# Fitting a nanobody to the strand surface of YjbR

The site on YjbR, a protein from Actinomycetes, poses a problem of mixed chemistry. Its strands present valines, glycines and aromatic rings, alongside a run of arginines and several acidic residues. A binder has to cover nonpolar surface while coping with both signs of charge nearby.

Target sequence: MAVIEDVRALGTGLERSYQVYVRGRLRFRVGQIVYVGFSLDETVMGFAFPKEERAALVASEPHKFQLPSASELRFNWVHAELAALDPAEARELVVDAWRMVVPKKLSRAYDLAHPHGPG

Starting nanobody (VHH): EVQLVESGGGVVQPGGSLRLSCAASGFILAYYEMYWYRQAAGIERELIATISARGVTYYVDSVKGRFTISRDNSENTMYLQMNSLRAEDTGLYYCARYEDIFSDDAYWGQGTLVTVSS

Predicted starting complex, target first:
Amino acid sequence: MAVIEDVRALGTGLERSYQVYVRGRLRFRVGQIVYVGFSLDETVMGFAFPKEERAALVASEPHKFQLPSASELRFNWVHAELAALDPAEARELVVDAWRMVVPKKLSRAYDLAHPHGPG
Amino acid sequence: EVQLVESGGGVVQPGGSLRLSCAASGFILAYYEMYWYRQAAGIERELIATISARGVTYYVDSVKGRFTISRDNSENTMYLQMNSLRAEDTGLYYCARYEDIFSDDAYWGQGTLVTVSS
């Protein structure tokens, strides 16, 4: 099962990515775009995910994934329970979220450098 | 309609104690992460304490060990117990709830004034 320490290093390791704390909560950003965030108790990870696909994701694994609140449904965003994920799964979700917020050139450069995923 | 009403503020001497209340209506308080902020004159509103829906608490360093956040779900009310009060704790105290745990949009109360003076 995953914990925040399994993904923390990606928040500064991915190209253009940096970390900030908002209300005691860790966020990963590219520019002004938050693409990963964590609950205060660090048990829930929010991450960028296509809004057209997330209902299917939640339905397929409802113990892992949850929809955001109604007011946040307009954003490409979904929640995951970290403890329900494998560490490798959690890292791939973070990299996929990052791919959504960087130019395709950077995403492709990452893929060439990491042919077996983020590890 | 979401509403938050703070109460329990007052004037207290240094070293004294106060208990603030935040009465919630329009939502079930226990399902949301709840926040206490304070605002001293001339300063931006600052976060001081948070309680998660699961009851996990967070405190900024300046209040750790002196303040305790809690809630009574049967009363739909959150509390802030403030002990060992200092002059720098003087300010307007607000409770808040955000739209979602990752949202920057919040509902605020009107605040309750705490004055610590000798």

All structures here are predicted, and each verdict on binding is computed from them rather than measured. Numbering runs sequentially along each chain, without an antibody scheme. Each candidate carries edits to the binder and is compared with the parent sequence, meaning the best design up to that point.

## The CDR2 and CDR3 loops

The first candidate changes Arg54 to Asn in CDR2 and Tyr98 to Leu in CDR3, and it underperforms in silico. In the parent sequence, Arg54 forms a salt bridge with target Glu81 and a hydrogen bond with target Thr43, while Tyr98 rests against target Arg23. The candidate has no reliable predicted placement. Asn lacks arginine's charge and reach, and Leu lacks a ring, so either loss could be responsible.

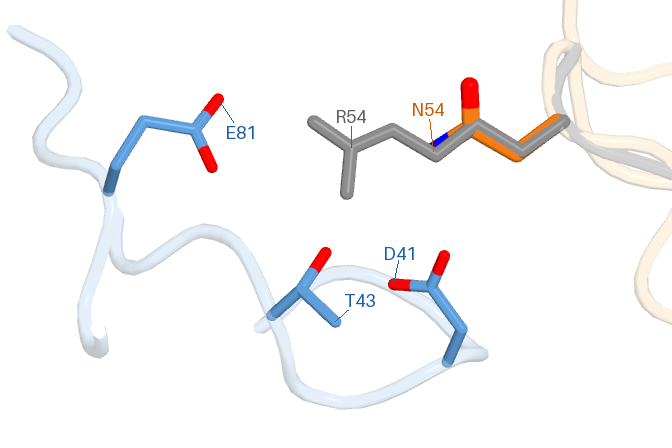
Arg54 to Asn, overlaid on the parent's pose, with the old side chain gray, the new one orange, and target Asp41, Thr43 and Glu81 blue. These views use one predicted model apiece and draw its polar contacts as dashes; the description keeps to bonds found in a majority of the models.

Pairing Ser52 to Leu in CDR2 with Phe102 to Trp in CDR3 also underperforms in silico. Ser52 only grazes target Asp41, whereas Phe102 lies across target Gly37, Phe38, Val44, Gly46, Trp77 and His79. Both replacements add bulk, which suggests crowding, but the modelled complex is too uncertain to show where.

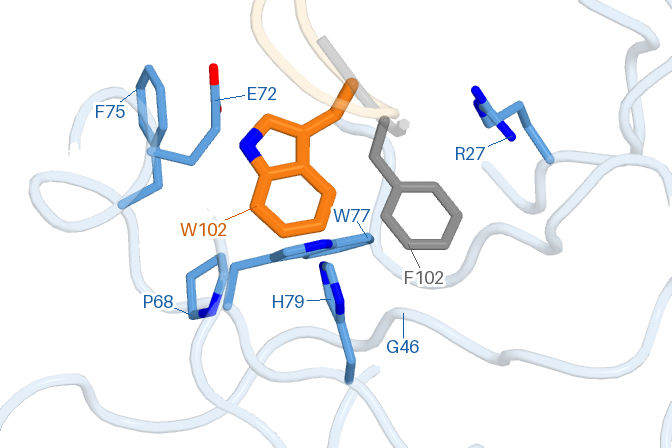
Phe102 to Trp, overlaid on the parent's pose, among target residues including Gly46, Trp77 and His79.

With Phe102 to Thr alone, the design underperforms the parent sequence in silico. No dependable binding geometry emerges. Glycines leave room on a strand's face for a partner's side chain, and short, polar Thr probably cannot cover the patch around target Gly37 and Gly46 as the ring does.

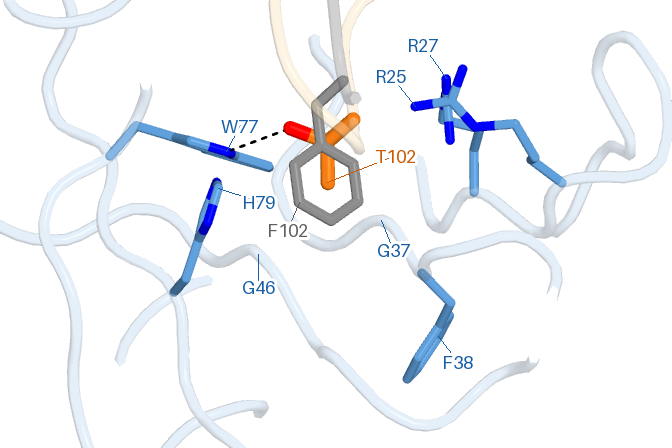
Phe102 to Thr, with target residues including Gly37, Phe38, Gly46 and Trp77.

The next candidate combines Ile101 to Trp with Ser103 to Glu, both in CDR3, and underperforms in silico. Ile101 touches target Val44 and His79 and makes a backbone hydrogen bond to target Arg25, while the Ser103 backbone bonds to target Arg23. The new contacts cannot be assigned. Larger side chains may keep the loop's backbone from approaching closely, though the two effects cannot be separated.

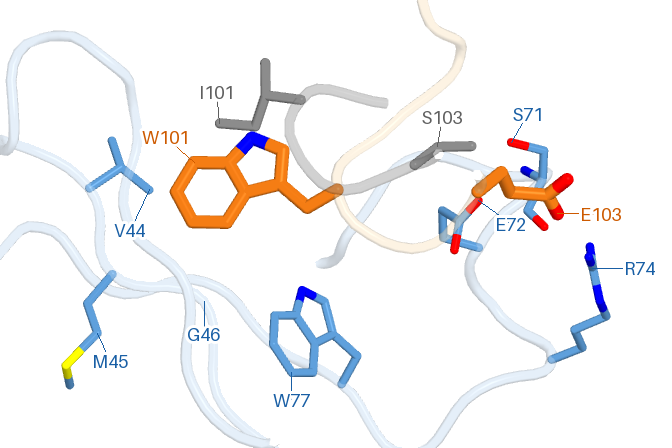
Ile101 to Trp and Ser103 to Glu, overlaid on the parent's pose, with target residues including Val44, Glu72 and Trp77.

Ser103 to Ile, made by itself, underperforms in silico. The parent's hydrogen bond to target Arg23 uses the binder's backbone, which Ile could in principle still offer, yet the prediction finds no convincing fit. A branched, nonpolar side chain may disturb the loop shape that presents this backbone.

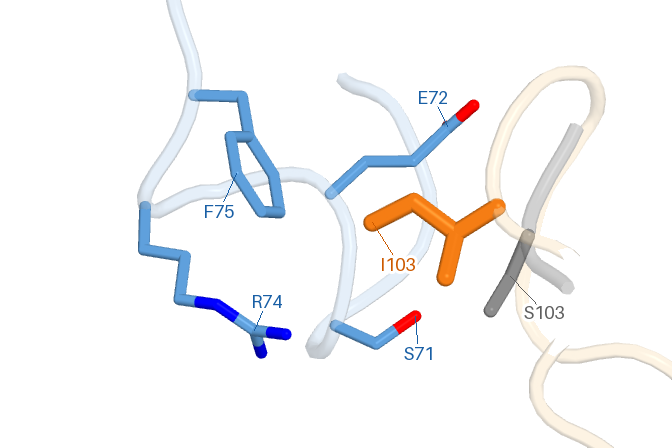
Ser103 to Ile, with target Ser71, Glu72, Arg74 and Phe75.

## The flank around target Leu40

In CDR2, Ser52 to Arg together with Tyr58 to Val underperforms in silico. Ser52 sits at the edge of target Asp41, and Tyr58 covers target Gly24 and Leu40. An arginine near an aspartate looks attractive, but no trustworthy model supports such a pair. Its bulk, or the loss of the tyrosine ring, may outweigh any attraction.

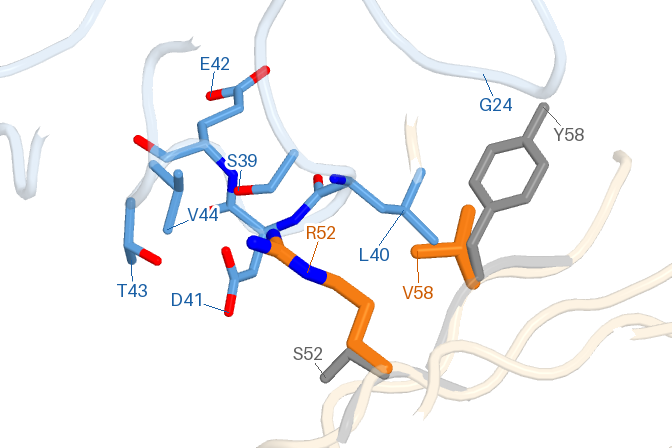
Ser52 to Arg and Tyr58 to Val, overlaid on the parent's pose, with target residues including Gly24, Leu40 and Asp41.

Changing Glu33 to Ser in CDR1 gives a candidate that underperforms in silico. Glu33 forms a salt bridge with target Arg25, which neutral Ser cannot replace, and the binder's position becomes uncertain. The carboxylate therefore seems useful. The starting design remains the parent sequence.

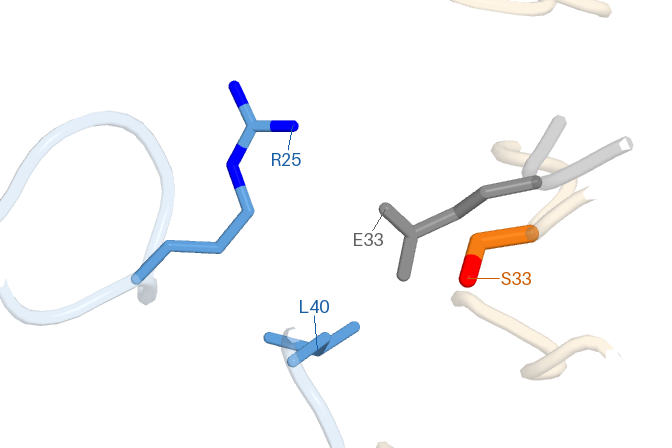
Glu33 to Ser, with target Arg25 and Leu40.

## CDR3 along the target's strands

Phe102 to Met outperforms the parent sequence in silico and is carried forward. Like the ring, Met102 touches target Gly46 and Trp77, but it trades the other contacts for target Val34, Tyr35, Val36 and Phe47 and adds a backbone hydrogen bond to target Arg27. A long, flexible, nonpolar chain plausibly follows this surface better than a rigid ring or a short branch.

Other contacts shift too. Binder Tyr37 now meets target Arg23, and binder Glu99 comes against the like-charged target Glu72. Binder Asp100 stops packing against target Ser69, and binder Ser103 gives up its bond to target Arg23.

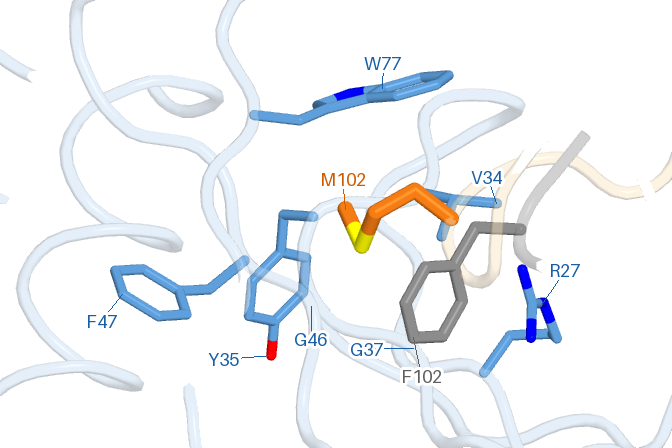
Phe102 to Met, with target residues including Arg27, Val34, Tyr35, Phe47 and Trp77.

Tyr98 to Gln with Ile101 to Glu underperforms in silico by a wide margin. In the new parent sequence, Tyr98 lies against target Arg23 and Arg25. Ile101 fits among target Ser39, Val44, Gly46 and His79, with its backbone bonded to target Arg25 and Arg27. Neither replacement can be placed with confidence. Burying a carboxylate where Ile sits is likely to be costly, although the missing ring may also matter.

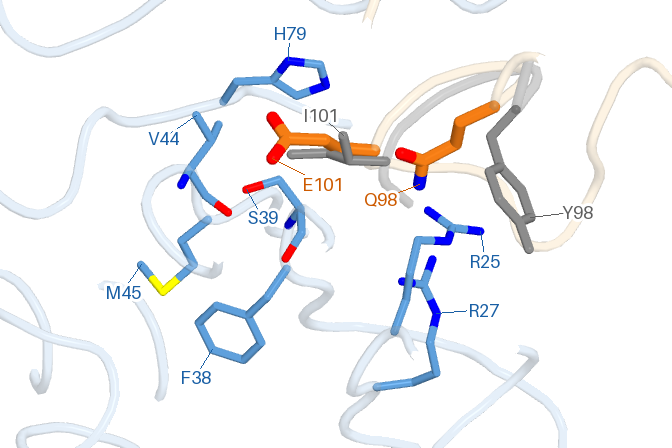
Ile101 to Glu and Tyr98 to Gln, overlaid on the parent's pose, with target residues including Arg25, Val44 and His79.

A candidate carrying Ser103 to Phe underperforms heavily in silico. Ser103 now tucks against target Trp77 and makes backbone hydrogen bonds to target Arg25 and Arg27. Phe might be expected to stack on the tryptophan, but no credible complex results. Together with the Ile result, this suggests that the position needs a small residue.

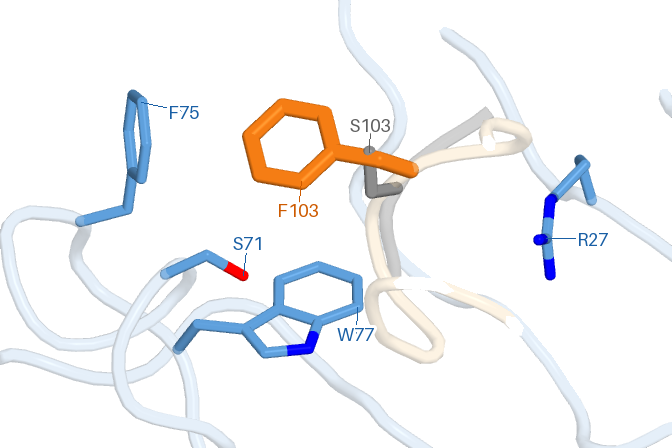
Ser103 to Phe, with target Arg27, Ser71, Phe75 and Trp77.

Asp100 to Gly roughly matches the parent sequence in silico and is not kept. Asp100 hydrogen-bonds to target His79 and the backbone of target Ser69, and it touches target Glu72 and Trp77. Gly instead makes a backbone bond to target Arg25.

Its neighbours adjust: binder Ile101 gains contact with target Gly37 and a backbone bond to target Glu72, binder Glu99 leaves target Glu72 for Ser71, and binder Ser103 loses its bond to target Arg25. The gains and losses appear to cancel.

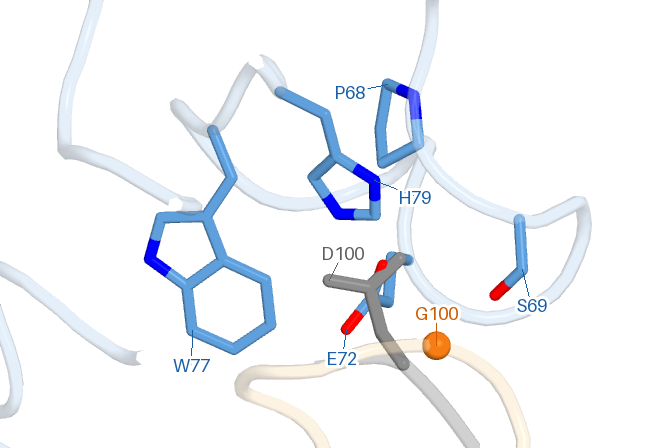
Asp100 to Gly, with target Pro68, Ser69, Glu72, Trp77 and His79.

## The charged rim

When the edit is Glu33 to Arg, the candidate underperforms sharply in silico. In this parent sequence, Glu33 rests on target Ser39 and Leu40 and hydrogen-bonds to the Leu40 backbone, close to the negative target Asp41. Reversing the charge could remove that repulsion, yet it leaves the complex poorly defined. Arg is longer and its side chain cannot accept a hydrogen bond, so it probably forfeits the backbone contact.

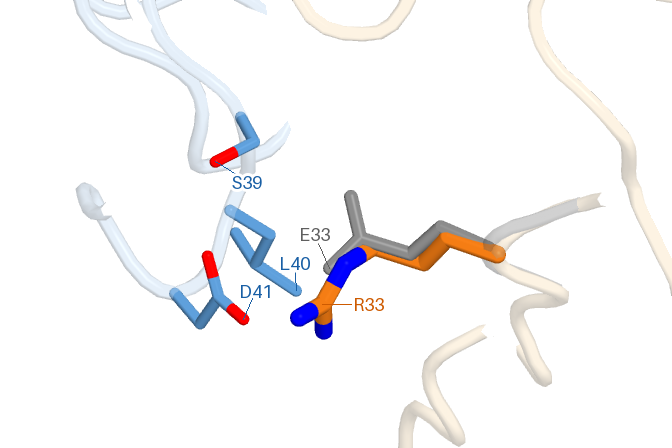
Glu33 to Arg, overlaid on the parent's pose, with target Ser39, Leu40 and Asp41.

In CDR3, Asp104 to Tyr greatly underperforms in silico. Asp104 touches target Val22 and forms salt bridges with target Arg27 and Arg29. With Tyr, the prediction settles on no clear arrangement. The likely cause is that a bulky, neutral ring leaves the clustered arginines without their countercharge.

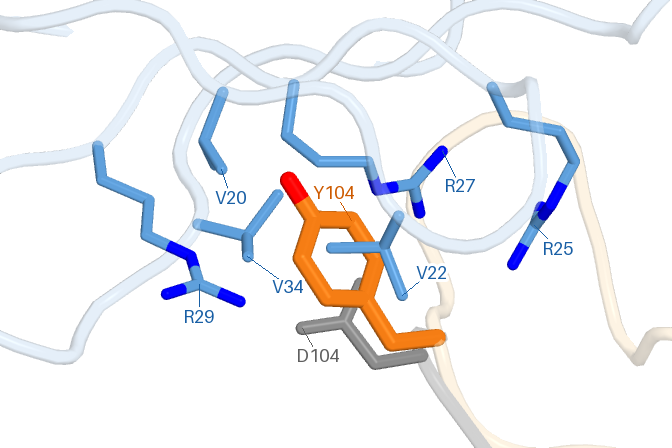
Asp104 to Tyr, overlaid on the parent's pose, with target residues including Val22, Arg25, Arg27 and Arg29.

Also in CDR3, Glu99 to Lys greatly outperforms in silico, and this candidate becomes the parent sequence. Lys99 keeps the backbone hydrogen bond to target Ser69 and still lies against target Glu72, but two negative charges no longer meet there. Next door, binder Asp100 gains packing against target Pro68 and Ser69 and a further hydrogen bond to that serine. No salt bridge is modelled for Lys99, so relief of repulsion and a better-seated loop are the likeliest explanation.

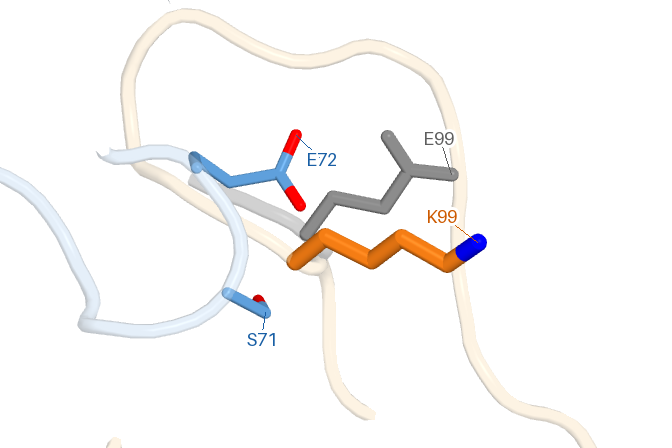
Glu99 to Lys, with target Ser71 and Glu72.

## CDR1 and the neighbouring loops

Tyr31 to Asn in CDR1 performs about level with the parent sequence in silico. Neither side chain makes a lasting contact with the target, which fits the indifference to size and aromatic character here. Tyr31 stays.

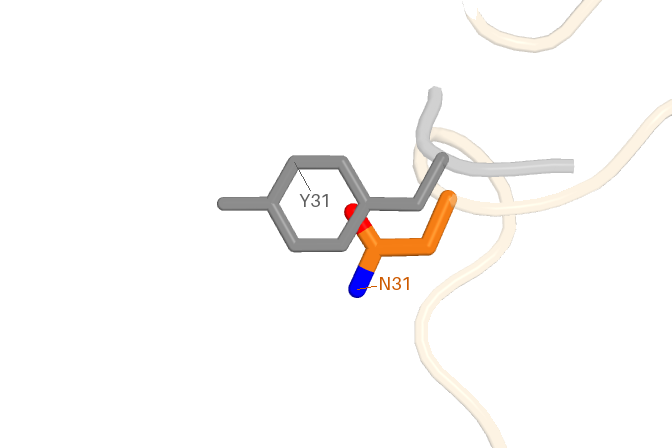
Tyr31 to Asn, with no target residue near enough to be drawn.

Two CDR1 edits, Ile28 to Thr and Glu33 to Asp, together outperform the parent sequence in silico, and both are kept. Position 28 has no stable contact with the target before or after. Asp33 preserves the packing against target Leu40 and the hydrogen bond to its backbone, while the shorter acid no longer sits close to target Asp41.

Elsewhere, binder Tyr35 gains contact with target Arg25 and binder Ile101 with target Gly37, while binder Asp104 leaves target Val22. Reduced repulsion is a reasonable reading, but neither edit is tested alone.

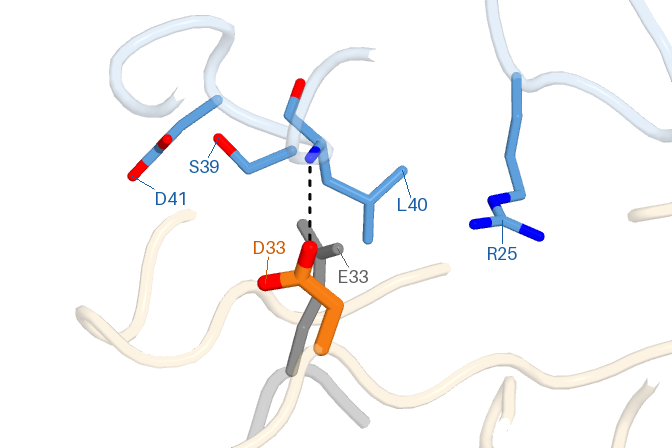
Glu33 to Asp, with target Arg25, Ser39, Leu40 and Asp41.

Asp33 to Leu underperforms severely in silico. Leu resembles Asp in shape and might suit the nonpolar side chain of target Leu40, but it has no side-chain oxygen to bond with that residue's backbone. The model cannot position this candidate reliably. As with Ser and Arg, the result points to a need for the carboxylate.

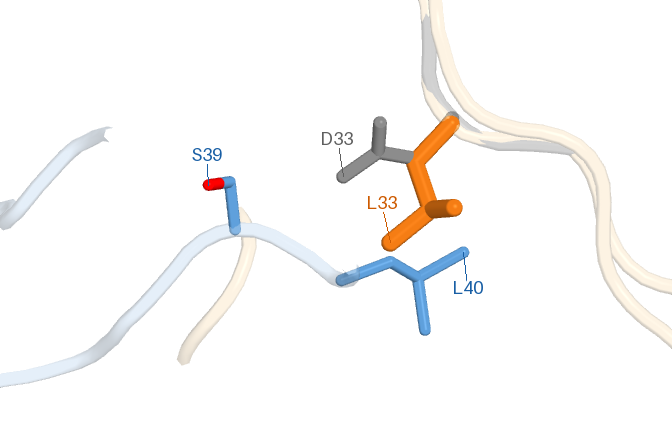
Asp33 to Leu, overlaid on the parent's pose, with target Ser39 and Leu40.

Combining Asp33 to Trp with Met102 to Leu yields a candidate that strongly underperforms in silico. Trp removes the acid that bonds to target Leu40, and Leu puts a branched chain where Met reaches among target Val34, Val36, Phe47 and Trp77. Their new contacts are unresolved. Since losing the acid is already costly by itself, this says little about Leu at position 102.

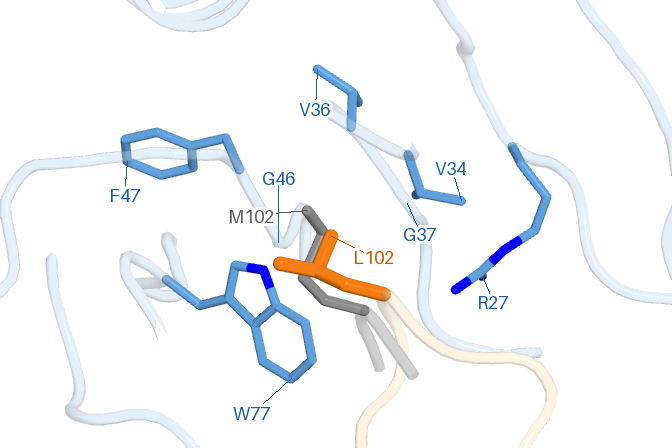
Met102 to Leu, overlaid on the parent's pose, with target residues including Val34, Val36, Phe47 and Trp77.

With Tyr58 to Asn in CDR2, the candidate outperforms the parent sequence in silico, and the edit is kept. Although Tyr58 touches the target in the starting design, it has no persistent contact in this parent, and neither does Asn58. The contacts do not explain the gain.

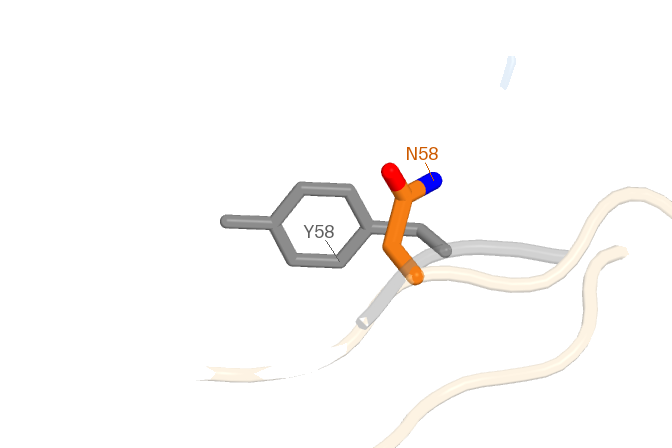
Tyr58 to Asn, with no target residue within drawing range.

## The assembled interface

The best design overall is: EVQLVESGGGVVQPGGSLRLSCAASGFTLAYYDMYWYRQAAGIERELIATISARGVTNYVDSVKGRFTISRDNSENTMYLQMNSLRAEDTGLYYCARYKDIMSDDAYWGQGTLVTVSS

It carries Ile28 to Thr, Glu33 to Asp, Tyr58 to Asn, Glu99 to Lys and Phe102 to Met. It far outperforms the starting design in silico, and its interface is predicted with confidence.

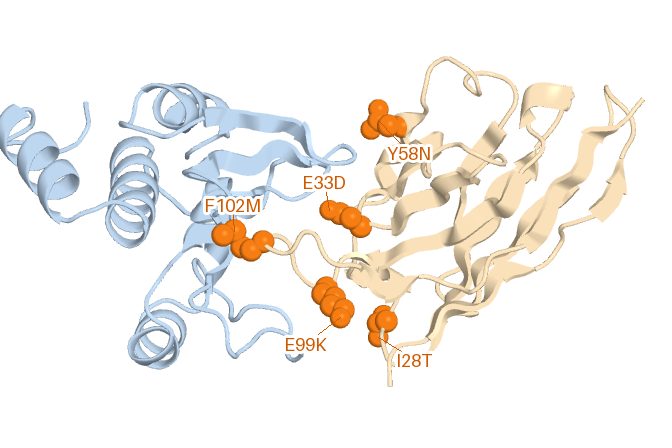
The whole final complex, with the target pale blue, the binder pale orange, and side chains that differ from the start as orange spheres.

## What this target wants from a binder

The predictions favor a CDR3 whose backbone, from positions 100 to 104, hydrogen-bonds to target Arg23, Arg25 and Arg27 while its central side chains cover the strands. That means nonpolar Ile at 101, long and flexible Met at 102, and small Ser at 103 beside target Trp77.

Around this core, they favor charges matched to their local surroundings. Binder Asp104 pairs with target Arg25, Arg27 and Arg29, binder Lys99 lies against target Glu72, and binder Arg54 bridges to target Asp41 and Glu81. Binder position 33 favors an acid, Asp in the best design, that can bond to the backbone of target Leu40. Binder Tyr35, Tyr37 and Tyr98 add contacts around target Arg23 and Arg25, although their separate contributions, like those of binder Arg54 and Ile101, are untested.

Binder positions 31 and 100 tolerate the replacements tried, and Asn is preferred to Tyr at 58 for no visible reason. The predictions argue against removing the acid at 33 or 104, keeping an acid at 99, adding bulk at 103, or placing a short polar side chain at 102.